# Mutations in a Helical Minibinder Against a JAB Domain-Containing Protein

## The starting design and its footprint

The target was a JAB domain-containing protein from Actinomycetes, possibly one domain of a longer chain. The binder was an 89-residue helical minibinder. Each mutant was compared with the parent sequence, meaning the best design up to that point. Structures and outcomes alike were computed from modelled interfaces; nothing was measured at the bench.

Target sequence: MPLRINPGGFIDLLDDVRQHGQRDRETGALLLTAPGTDEVAVIALTADTGIRRRSDLFTITRPAFDSLFTYAEDAGLQVRAMIHSHRGAAFLSATDRTHGLNLRGFISAVIPDYACPSNRPDHWGWWRFNDSWIPTVPATLEESLPAPKIIKFDAEAVHDH

Starting binder sequence: MEKLTAEEFKEIADKKAKKLIKLRKEKGKDVEALKKFVKRQKRRFASMSYEEIKNNWSNTSMMIHVYFKDDPDAMELIDSLDKALKRVK

Structure prediction before any mutation:
Amino acid sequence: MPLRINPGGFIDLLDDVRQHGQRDRETGALLLTAPGTDEVAVIALTADTGIRRRSDLFTITRPAFDSLFTYAEDAGLQVRAMIHSHRGAAFLSATDRTHGLNLRGFISAVIPDYACPSNRPDHWGWWRFNDSWIPTVPATLEESLPAPKIIKFDAEAVHDH
Amino acid sequence: MEKLTAEEFKEIADKKAKKLIKLRKEKGKDVEALKKFVKRQKRRFASMSYEEIKNNWSNTSMMIHVYFKDDPDAMELIDSLDKALKRVK
């Protein structure tokens, strides 16, 4: 089952991708759902501490993941997907595949052309892990859903935004 | 019958977590982060039903992957618990 999100739900993520992309940097975020649903309830953007960004690299360190997982556990949410950006094409590099969250059912997406990203999720690359990263369908836009809550996290804290 | 109760699953998980801590100690690896993680997960699961454990298991598995991805003993623990969870009624 694909993830489901309000049509305007990716606006803040896309703004974040564009801002970093205009400085020739990758960035990324995680998508959280309530248990047993595919409805995106929270989008967690990355801040700075414990986050590495280059033109060809995006890495979240263990302390930054600790902040997010603590938030998710306290909020009763599941971390379901990671989206990151590329300067060029949407693909999973060898590094993305090696350092990914390689758990059955986990979703990875790549937003291409990060200085001018498309606002259409079907223009991005989408994969689901099942023994390997297999291409899958994009998140579906559903107008009846509430907008997701946007948070920002790094190794120091989780903030509402 | 190879079916498990939620309480039996929690006992199996606790025993396997203690074994992993012991193995890491024997190999000279750090165990403090693992002990804190195990203590927190045990506390959170203590009041959970089987359905609640199932709904939360993916995050727990993911955290072990993040924390201990290069540790084959930790990866074996995840695989073993995944199989045991499928046997719970």
């Amino acid at each position: 089952m694909p993830l489901r999100i309000n049509p305007g739900g990716f606006i803040d993520l896309l703004d974040d991708v564009r801002q970093h992309g205009q400085r020739d940097r990758e960035t990324g975020a995680l998508l959280l759902t309530a248990p047993g649903t595919d409805e995106v309830a929270v989008i967690a953007l990355t801040a700075d501490t414990g986050i590495r960004r280059r033109s060809d690299l995006f890495t979240i360190t263990r302390p930054a993941f600790d902040s997010l997982f603590t938030y998710a556990e306290d909020a009763g949410l599941q971390v379901r997907a990671m989206i990151h950006s590329h300067r060029g094409a949407a693909f999973l590099s060898a590094t993305d595949r090696t350092h990914g969250l390689n758990l059955r059912g986990f979703i990875s997406a790549v937003i291409p052309d990060y200085a001018c990203p498309s606002n259409r999720p079907d223009h991005w690359g989408w994969w689901r892990f099942n023994d390997s990263w297999i291409p899958t369908v994009p998140a579906t836009l559903e107008e009846s859903l509430p907008a997701p809550k946007i948070i920002k996290f790094d190794a120091e804290a989780v903030h509402d935004h | 019958m190879e079916k498990l109760t939620a309480e039996e699953f929690k006992e199996i998980a606790d025993k396997k977590a203690k074994k992993l801590i012991k193995l890491r100690k024997e190999k000279g690896k750090d165990v403090e982060a693992l002990k804190k993680f195990v203590k927190r997960q045990k506390r959170r699961f203590a009041s959970m039903s089987y359905e609640e454990i199932k709904n939360n298991w993916s995050n727990t598995s993911m955290m072990i992957h993040v924390y201990f991805k290069d540790d084959p003993d930790a990866m074996e623990l995840i695989d073993s618990l995944d199989k045991a969870l499928k046997r719970v009624k």

Binder helix 3 formed the center of the modelled interface. Its M62 sat among target F69, V79, L101, L103 and F106, a greasy patch built from a helix, two strands and a loop. Nearby, binder M63 and V66 packed against the target helix, H65 met target L103, and the N59 side chain hydrogen-bonded to the backbone of target L77 and V79. Binder helix 2 supplied charge: R40 and R44 formed salt bridges (pairings of opposite charges) with target E73 and D74. At the edges, binder K69 hydrogen-bonded to target H99, while K86 lay near target R104, a positive charge close to another.

## The charged edge and the leucine loop

The R40I + S58D + K69E + K86M mutant probably bound much less strongly than the parent sequence, according to the prediction, so none of its mutations was kept. In the parent sequence, R40 paired with target E73 and D74, S58 grazed target Q78 and L103, K69 bonded to target H99, and K86 sat near target R104. The model gave no reliable placement for the four replacements, so the contacts could not show which one did the harm.

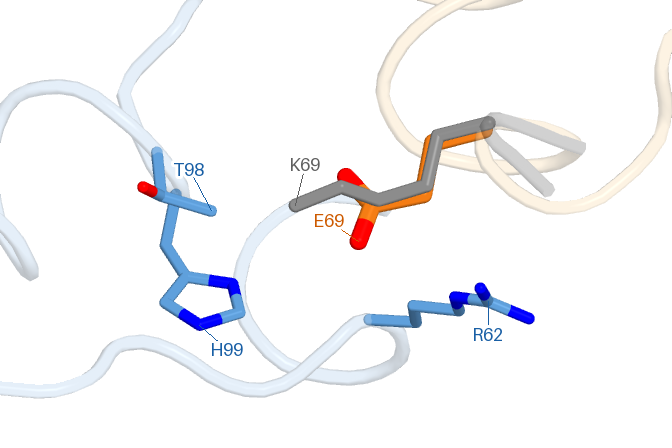
Close-up of K69E near target R62, T98 and H99, with the old side chain in gray, the new one in orange and the target's residues in blue. In every panel, a dashed line is a polar contact in that particular model; the text goes by what most predictions agree on, which may be fewer bonds.

Relative to the parent sequence, H65I was predicted to favor complex formation with the target by a wide margin, and it was carried forward. Position 65, on helix 3, packed on target L103 both before and after. The likely reason is polarity: isoleucine is fully hydrophobic and suits a leucine neighbor better than histidine does.

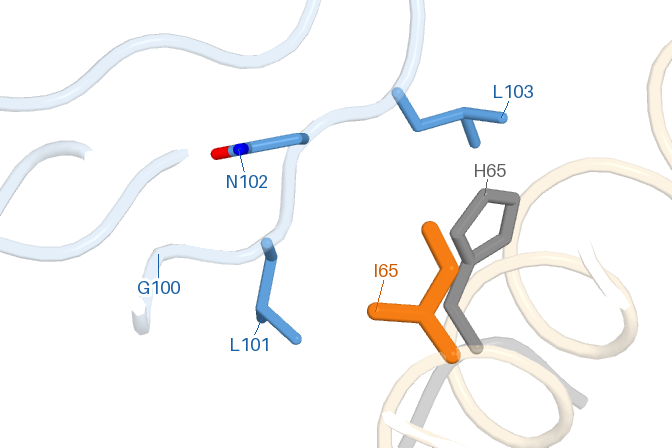
Close-up of H65I beside target G100, L101, N102 and L103.

The modelled interface of the R40D + I65V + Y67L + I78M mutant was likely much worse than that of the parent sequence, which stayed in place. Before the change, R40 paired with target E73 and bonded to T70, I65 packed on target L103, Y67 packed on target R62 and D66 with a hydrogen bond to D66, and I78 only brushed L103. No trustworthy arrangement emerged for the new side chains. R40D did put a negative charge where a positive one had faced an acid, a plausible liability, but four simultaneous mutations prevented any firm assignment.

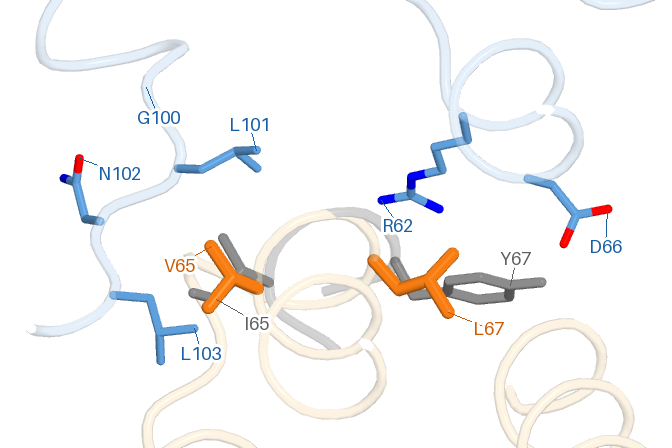
Close-up of I65V and Y67L with target R62, D66, G100, L101, N102 and L103.

## The middle of helix 3

For the M62F mutant, binding was expected to be much weaker than the parent sequence's, and M62 was retained. This methionine lay in the greasy patch of target F69, V79, L101, L103 and F106. Phenylalanine is also hydrophobic, so greasiness alone was evidently not enough. Its bulkier, stiffer ring may have fitted poorly, although the model offered no dependable position for it.

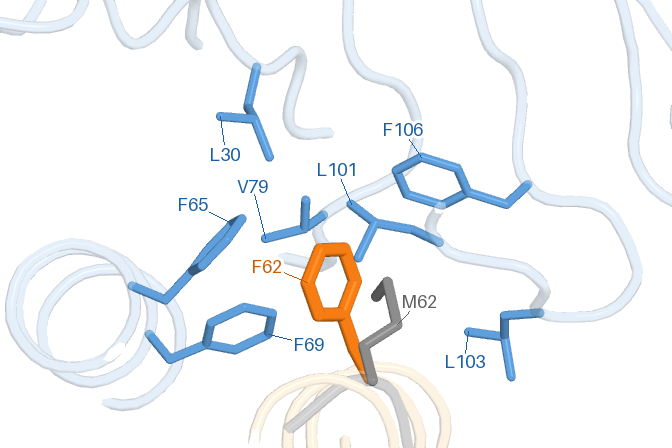
Close-up of M62F with target L30, F65, F69, V79, L101, L103 and F106.

The N59M mutant probably bound less strongly than the parent sequence, by prediction, and was not adopted. The N59 side chain had hydrogen-bonded to the backbone of target L77 and V79 while packing on F69. Methionine kept the F69 contact and added packing on target A72, Q78 and V79, but gave up both hydrogen bonds. The extra packing apparently did not repay the loss of those polar contacts.

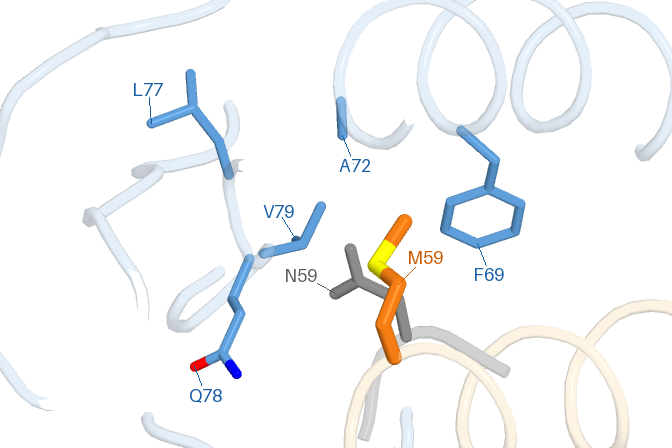
Close-up of N59M with target F69, A72, L77, Q78 and V79.

Relative to the parent sequence, M48W + N55D + M63R was predicted to favor complex formation strongly, and all three mutations were carried forward. W48, in the loop before helix 3, packed on target E73, where M48 had made no steady contact. D55 kept the contacts of N55: packing on target P35 and a backbone hydrogen bond to Q78. R63 replaced greasy packing on target F65, D66 and F69 with salt bridges to D66 and E73, a hydrogen bond to T70 and continued packing on F69. Binder R44 also gained a salt bridge to D66, whereas R40 and Q41 lost their contacts with E73. The new positive charge beside two acids probably helped, but the three contributions were not separated here.

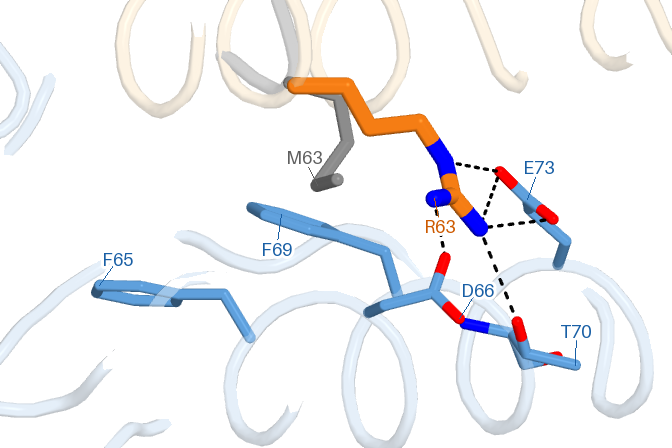
Close-up of M63R with target F65, D66, F69, T70 and E73.

## Arginines facing the acidic helix

The modelled interface of the R40V mutant was likely about equal to that of the parent sequence, which was left unchanged. R40, on helix 2, had formed a salt bridge with target D66; V40 made no steady contact. Binder R44 and R63 also paired with D66, so the charge from R40 was probably redundant in this background.

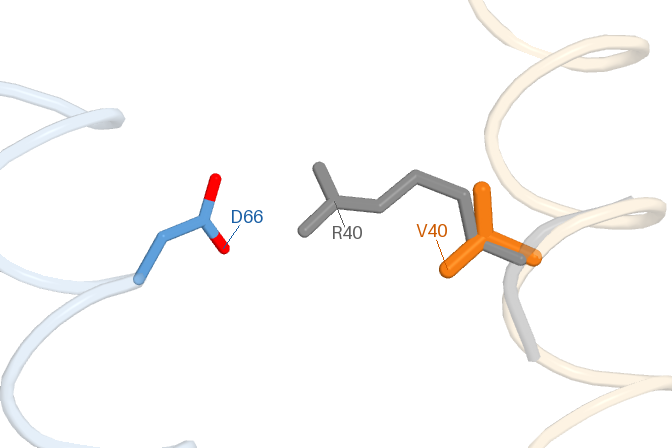
Close-up of R40V near target D66.

For the R44H + S58D + S61T + Y67G mutant, binding was expected to be much weaker than the parent sequence's, and the set was dropped. H44 still packed on target E73 but lost the salt bridges R44 had made to D66 and E73. D58 and T61 both packed on target L103, as S61 had before. G67 barely reached target R62, giving up the packing and backbone hydrogen bond made by Y67. The lost charge pairs at position 44 offer a reasonable explanation, though the loss at 67 could have contributed as well.

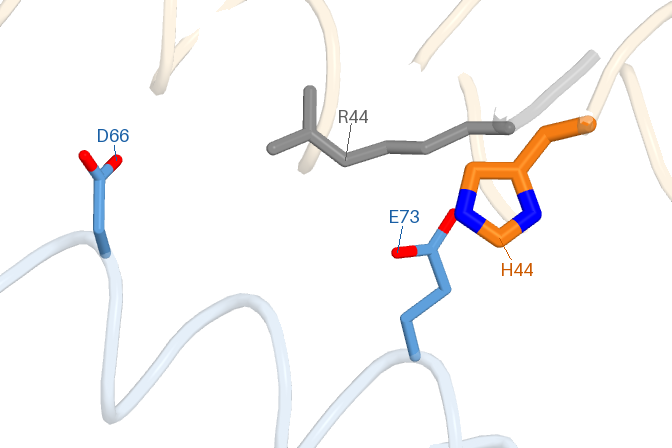
Close-up of R44H with target D66 and E73.

The R63T mutant probably bound much less strongly than the parent sequence, by prediction, and R63 stayed. This single mutation removed the salt bridges to target D66 and E73 and the hydrogen bond to T70, leaving only a light touch on F69. Binder R44 also lost its pairing with D66. Threonine is short and uncharged, so it probably could not replace an arginine that served several target residues at once.

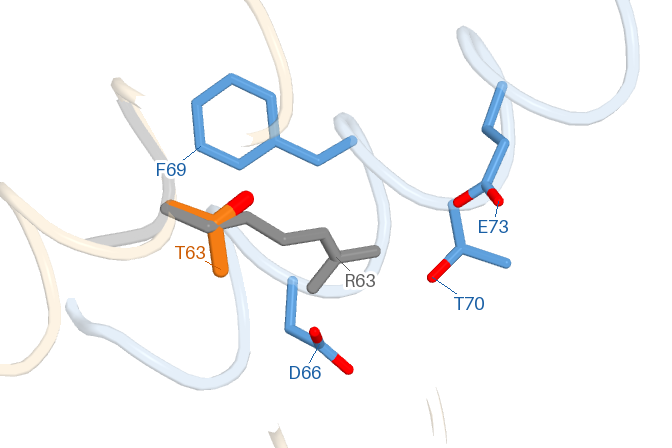
Close-up of R63T with target D66, F69, T70 and E73.

## The greasy patch and its flanking loops

Relative to the parent sequence, M62L was predicted to leave complex formation with the target essentially unaffected, and it was not carried forward at this stage. L62 packed on the same five target residues as M62: F69, V79, L101, L103 and F106. Both side chains are hydrophobic and similar in size, which probably explains the near-equivalence.

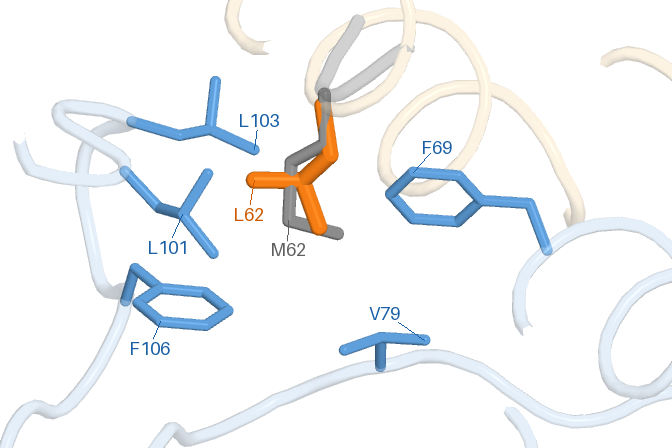
Close-up of M62L with target F69, V79, L101, L103 and F106.

The modelled interface of the R44E + D55N + K69Q mutant was likely worse than that of the parent sequence, and the mutations were discarded. E44 placed a negative charge near target E73, where R44 had paired with both D66 and E73. N55 preserved the contacts of D55 with target P35 and Q78, and Q69 exchanged packing on target H99 for a hydrogen bond. Charge repulsion at position 44 is the most natural suspect, but the mutations were not tested separately.

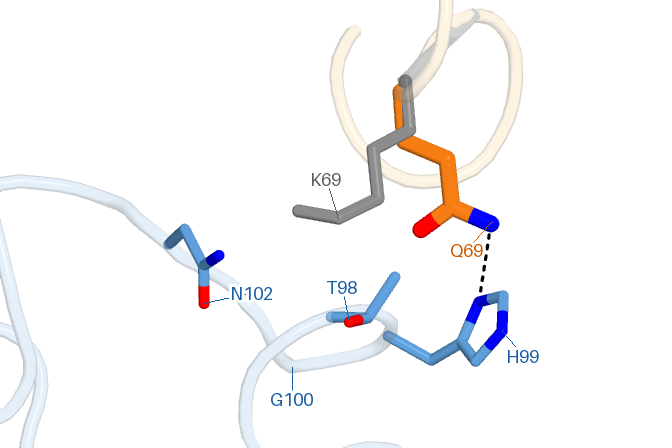
Close-up of K69Q with target T98, H99, G100 and N102.

For the M75Q mutant, binding was expected to be on par with the parent sequence's, and M75 remained. This helix 4 residue had no steady target contact, and Q75 only grazed target N102. A position so lightly involved probably had little influence on the interface.

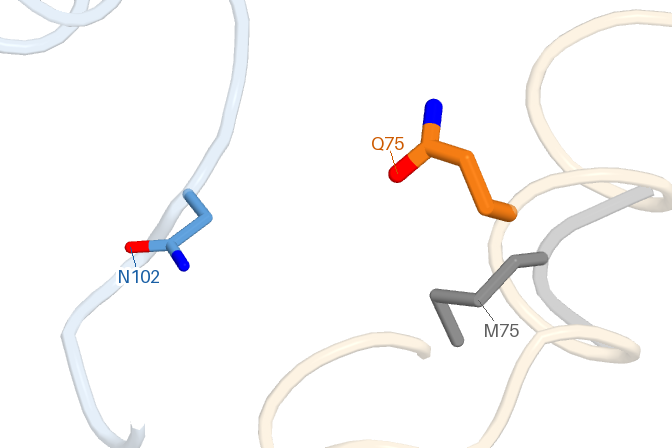
Close-up of M75Q near target N102.

The T60V + M62L + I65L + K69G mutant probably bound less strongly than the parent sequence, by prediction, and was set aside. V60 brushed target E73, L62 kept its full set of contacts, and L65 retained target L101 and L103 while adding N102. G69 lost the packing of K69 on target H99. Binder R44 also exchanged its salt bridge with D66 for one with D74. M62L had been neutral alone, so it was an unlikely sole cause; the contacts did not settle which other change mattered.

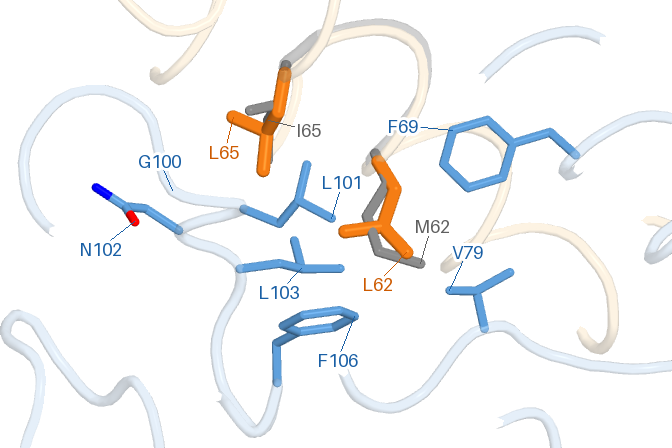
Close-up of M62L and I65L with target F69, V79, G100, L101, N102, L103 and F106.

## Helix 3 and its neighbors

Relative to the parent sequence, R44F + R63M + Y67W + K69M was predicted to disfavor complex formation strongly, and nothing was carried over. F44 packed on target E73 and M63 on D66 and F69, but neither could form the salt bridges of the arginines they replaced. W67 and M69 reproduced the listed contacts of Y67 with target R62 and K69 with H99. Binder R40 regained a salt bridge with E73 and a hydrogen bond to T70, evidently without compensating. Losing two positive charges opposite acids was the probable main problem.

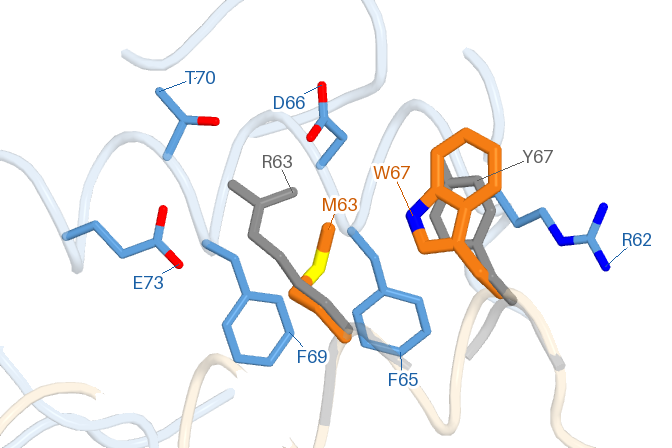
Close-up of R63M and Y67W with target R62, F65, D66, F69, T70 and E73.

The modelled interface of the N59G + V66I + Y67W mutant was likely worse than that of the parent sequence, which was retained. G59 has no side chain with which to bond to the backbone of target L77 and V79, and it made no steady contact. I66 kept target R62 and F65 while adding F69, L101 and a backbone hydrogen bond to R62; W67 added packing on D66. Those gains did not offset the whole, and the missing polar group at position 59 is a plausible reason.

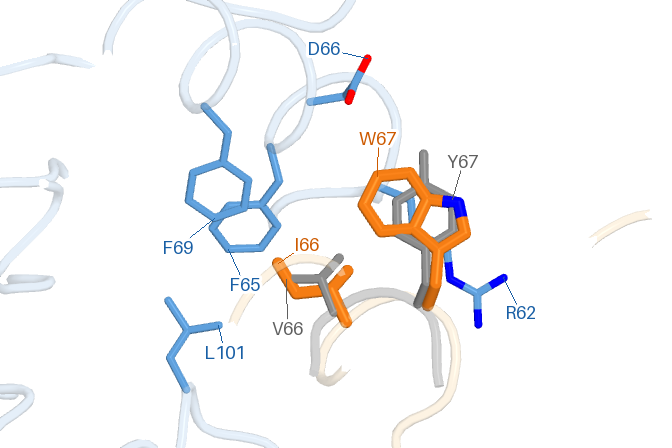
Close-up of V66I and Y67W with target R62, F65, D66, F69 and L101.

For the K15R + M62L + Y67S + K69G mutant, binding was expected to be stronger than the parent sequence's, and all four mutations were carried forward. R15, on helix 1, made no steady target contact, just like K15. L62 kept the five contacts of M62, and S67 kept the packing and backbone hydrogen bond to target R62. G69 let go of target H99. Binder V66 gained packing on F69, while N59 lost it. These modest contact changes did not explain the improvement, and no single mutation could be credited.

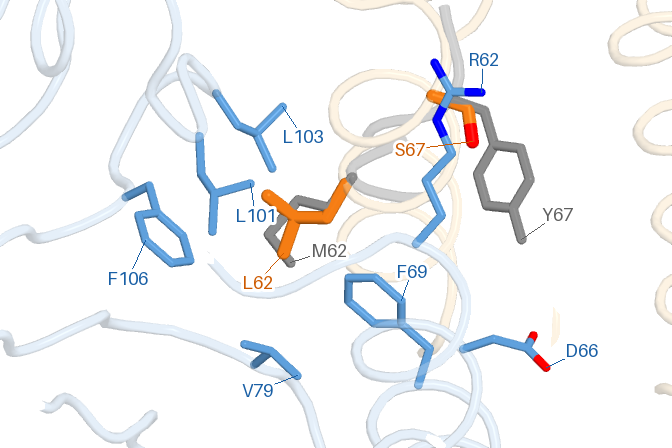
Close-up of M62L and Y67S with target R62, D66, F69, V79, L101, L103 and F106.

## The loop before helix 3 and the polar contacts

The W48M + D71P + M75Q mutant probably bound much less strongly than the parent sequence, by prediction, and was rejected. M48 lost the packing of W48 on target E73, and binder R44 and N56 lost contacts with D66 and E73, respectively. P71 merely touched target T98, and Q75 grazed N102 as M75 had. M75Q had been neutral alone in an earlier parent sequence, so suspicion falls on the loss of the large aromatic side chain or on the proline, which were not separated.

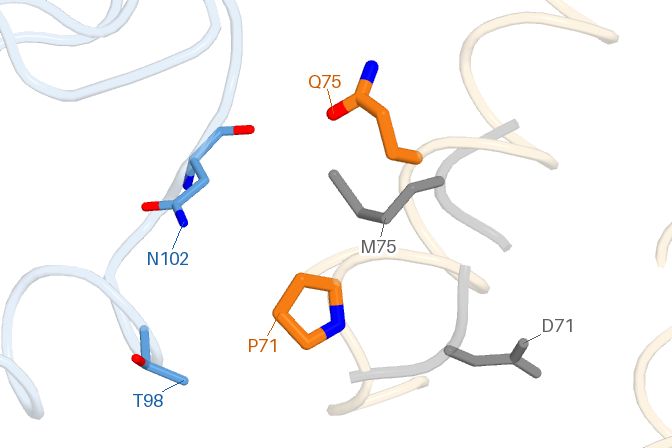
Close-up of M75Q and D71P with target T98 and N102.

Relative to the parent sequence, W48R + N59D + R63K was predicted to disfavor complex formation strongly, so the parent sequence stood. R48 made no steady contact. D59 kept a hydrogen bond to the backbone of target V79 and packed on Q78, but lost the bond to L77. K63 held on to F69 and the E73 salt bridge, yet lost D66 and T70. Binder R44 also lost its salt bridge with D66. Keeping a positive charge at 63 was thus not sufficient in this combination, probably because several contacts weakened together.

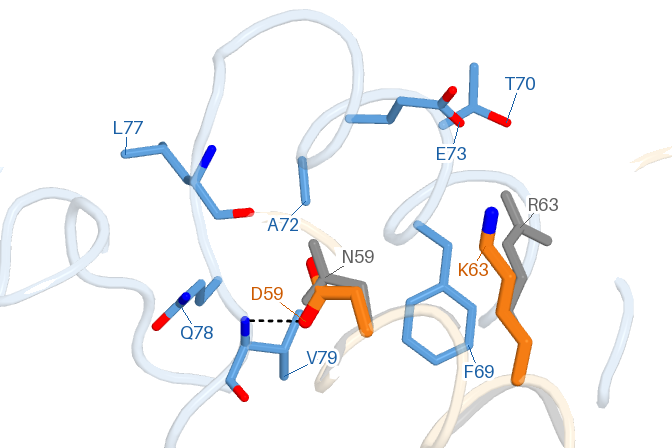
Close-up of N59D and R63K with target F69, T70, A72, E73, L77, Q78 and V79.

The best design overall was therefore the one that combined H65I, M48W + N55D + M63R and K15R + M62L + Y67S + K69G. It was predicted to be far better than the starting design, with a confidently modelled interface.

Best binder sequence: MEKLTAEEFKEIADRKAKKLIKLRKEKGKDVEALKKFVKRQKRRFASWSYEEIKDNWSNTSLRIIVSFGDDPDAMELIDSLDKALKRVK

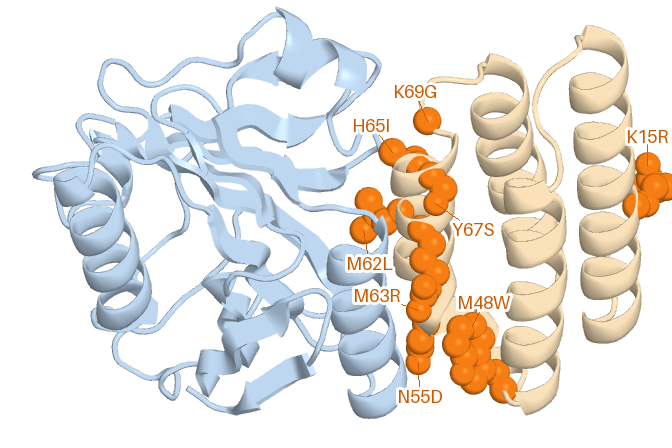
The whole final complex, with the target in pale blue, the binder in pale orange and the side chains that differ from the start shown as orange spheres.

## What this target wants from a binder

The predictions favored a greasy center on helix 3 surrounded by well-matched polar and charged contacts. At position 62, methionine and leucine were interchangeable when tested alone, whereas phenylalanine was much worse. At 65, isoleucine was clearly favored over histidine; valine and leucine appeared only within losing combinations, so their own effects remain open.

Facing target D66 and E73, arginine at 63 had the clearest support, since threonine alone was strongly unfavorable. Methionine and lysine there also appeared in much weaker mutants, though never alone. Arginine at 44 was the safer choice: histidine, glutamate and phenylalanine all occurred in losing sets. At 40, by contrast, valine was tolerated once R44 and R63 covered the acids.

Position 59 favored asparagine, whose side chain reached the target backbone at L77 and V79. Methionine alone was worse, and glycine and aspartate appeared only in losing sets. Tryptophan at 48 was promising against E73, but its contribution was never isolated.

Positions 67 and 69 remain unresolved, because their mutations were always tested with others; glycine at 69 appeared in both a worse and a better mutant. Position 75 seemed permissive. Overall, the predictions advise against removing positive charge opposite the acidic helix, forcing an aromatic ring into position 62, or trading the polar contacts of N59 for extra greasy packing.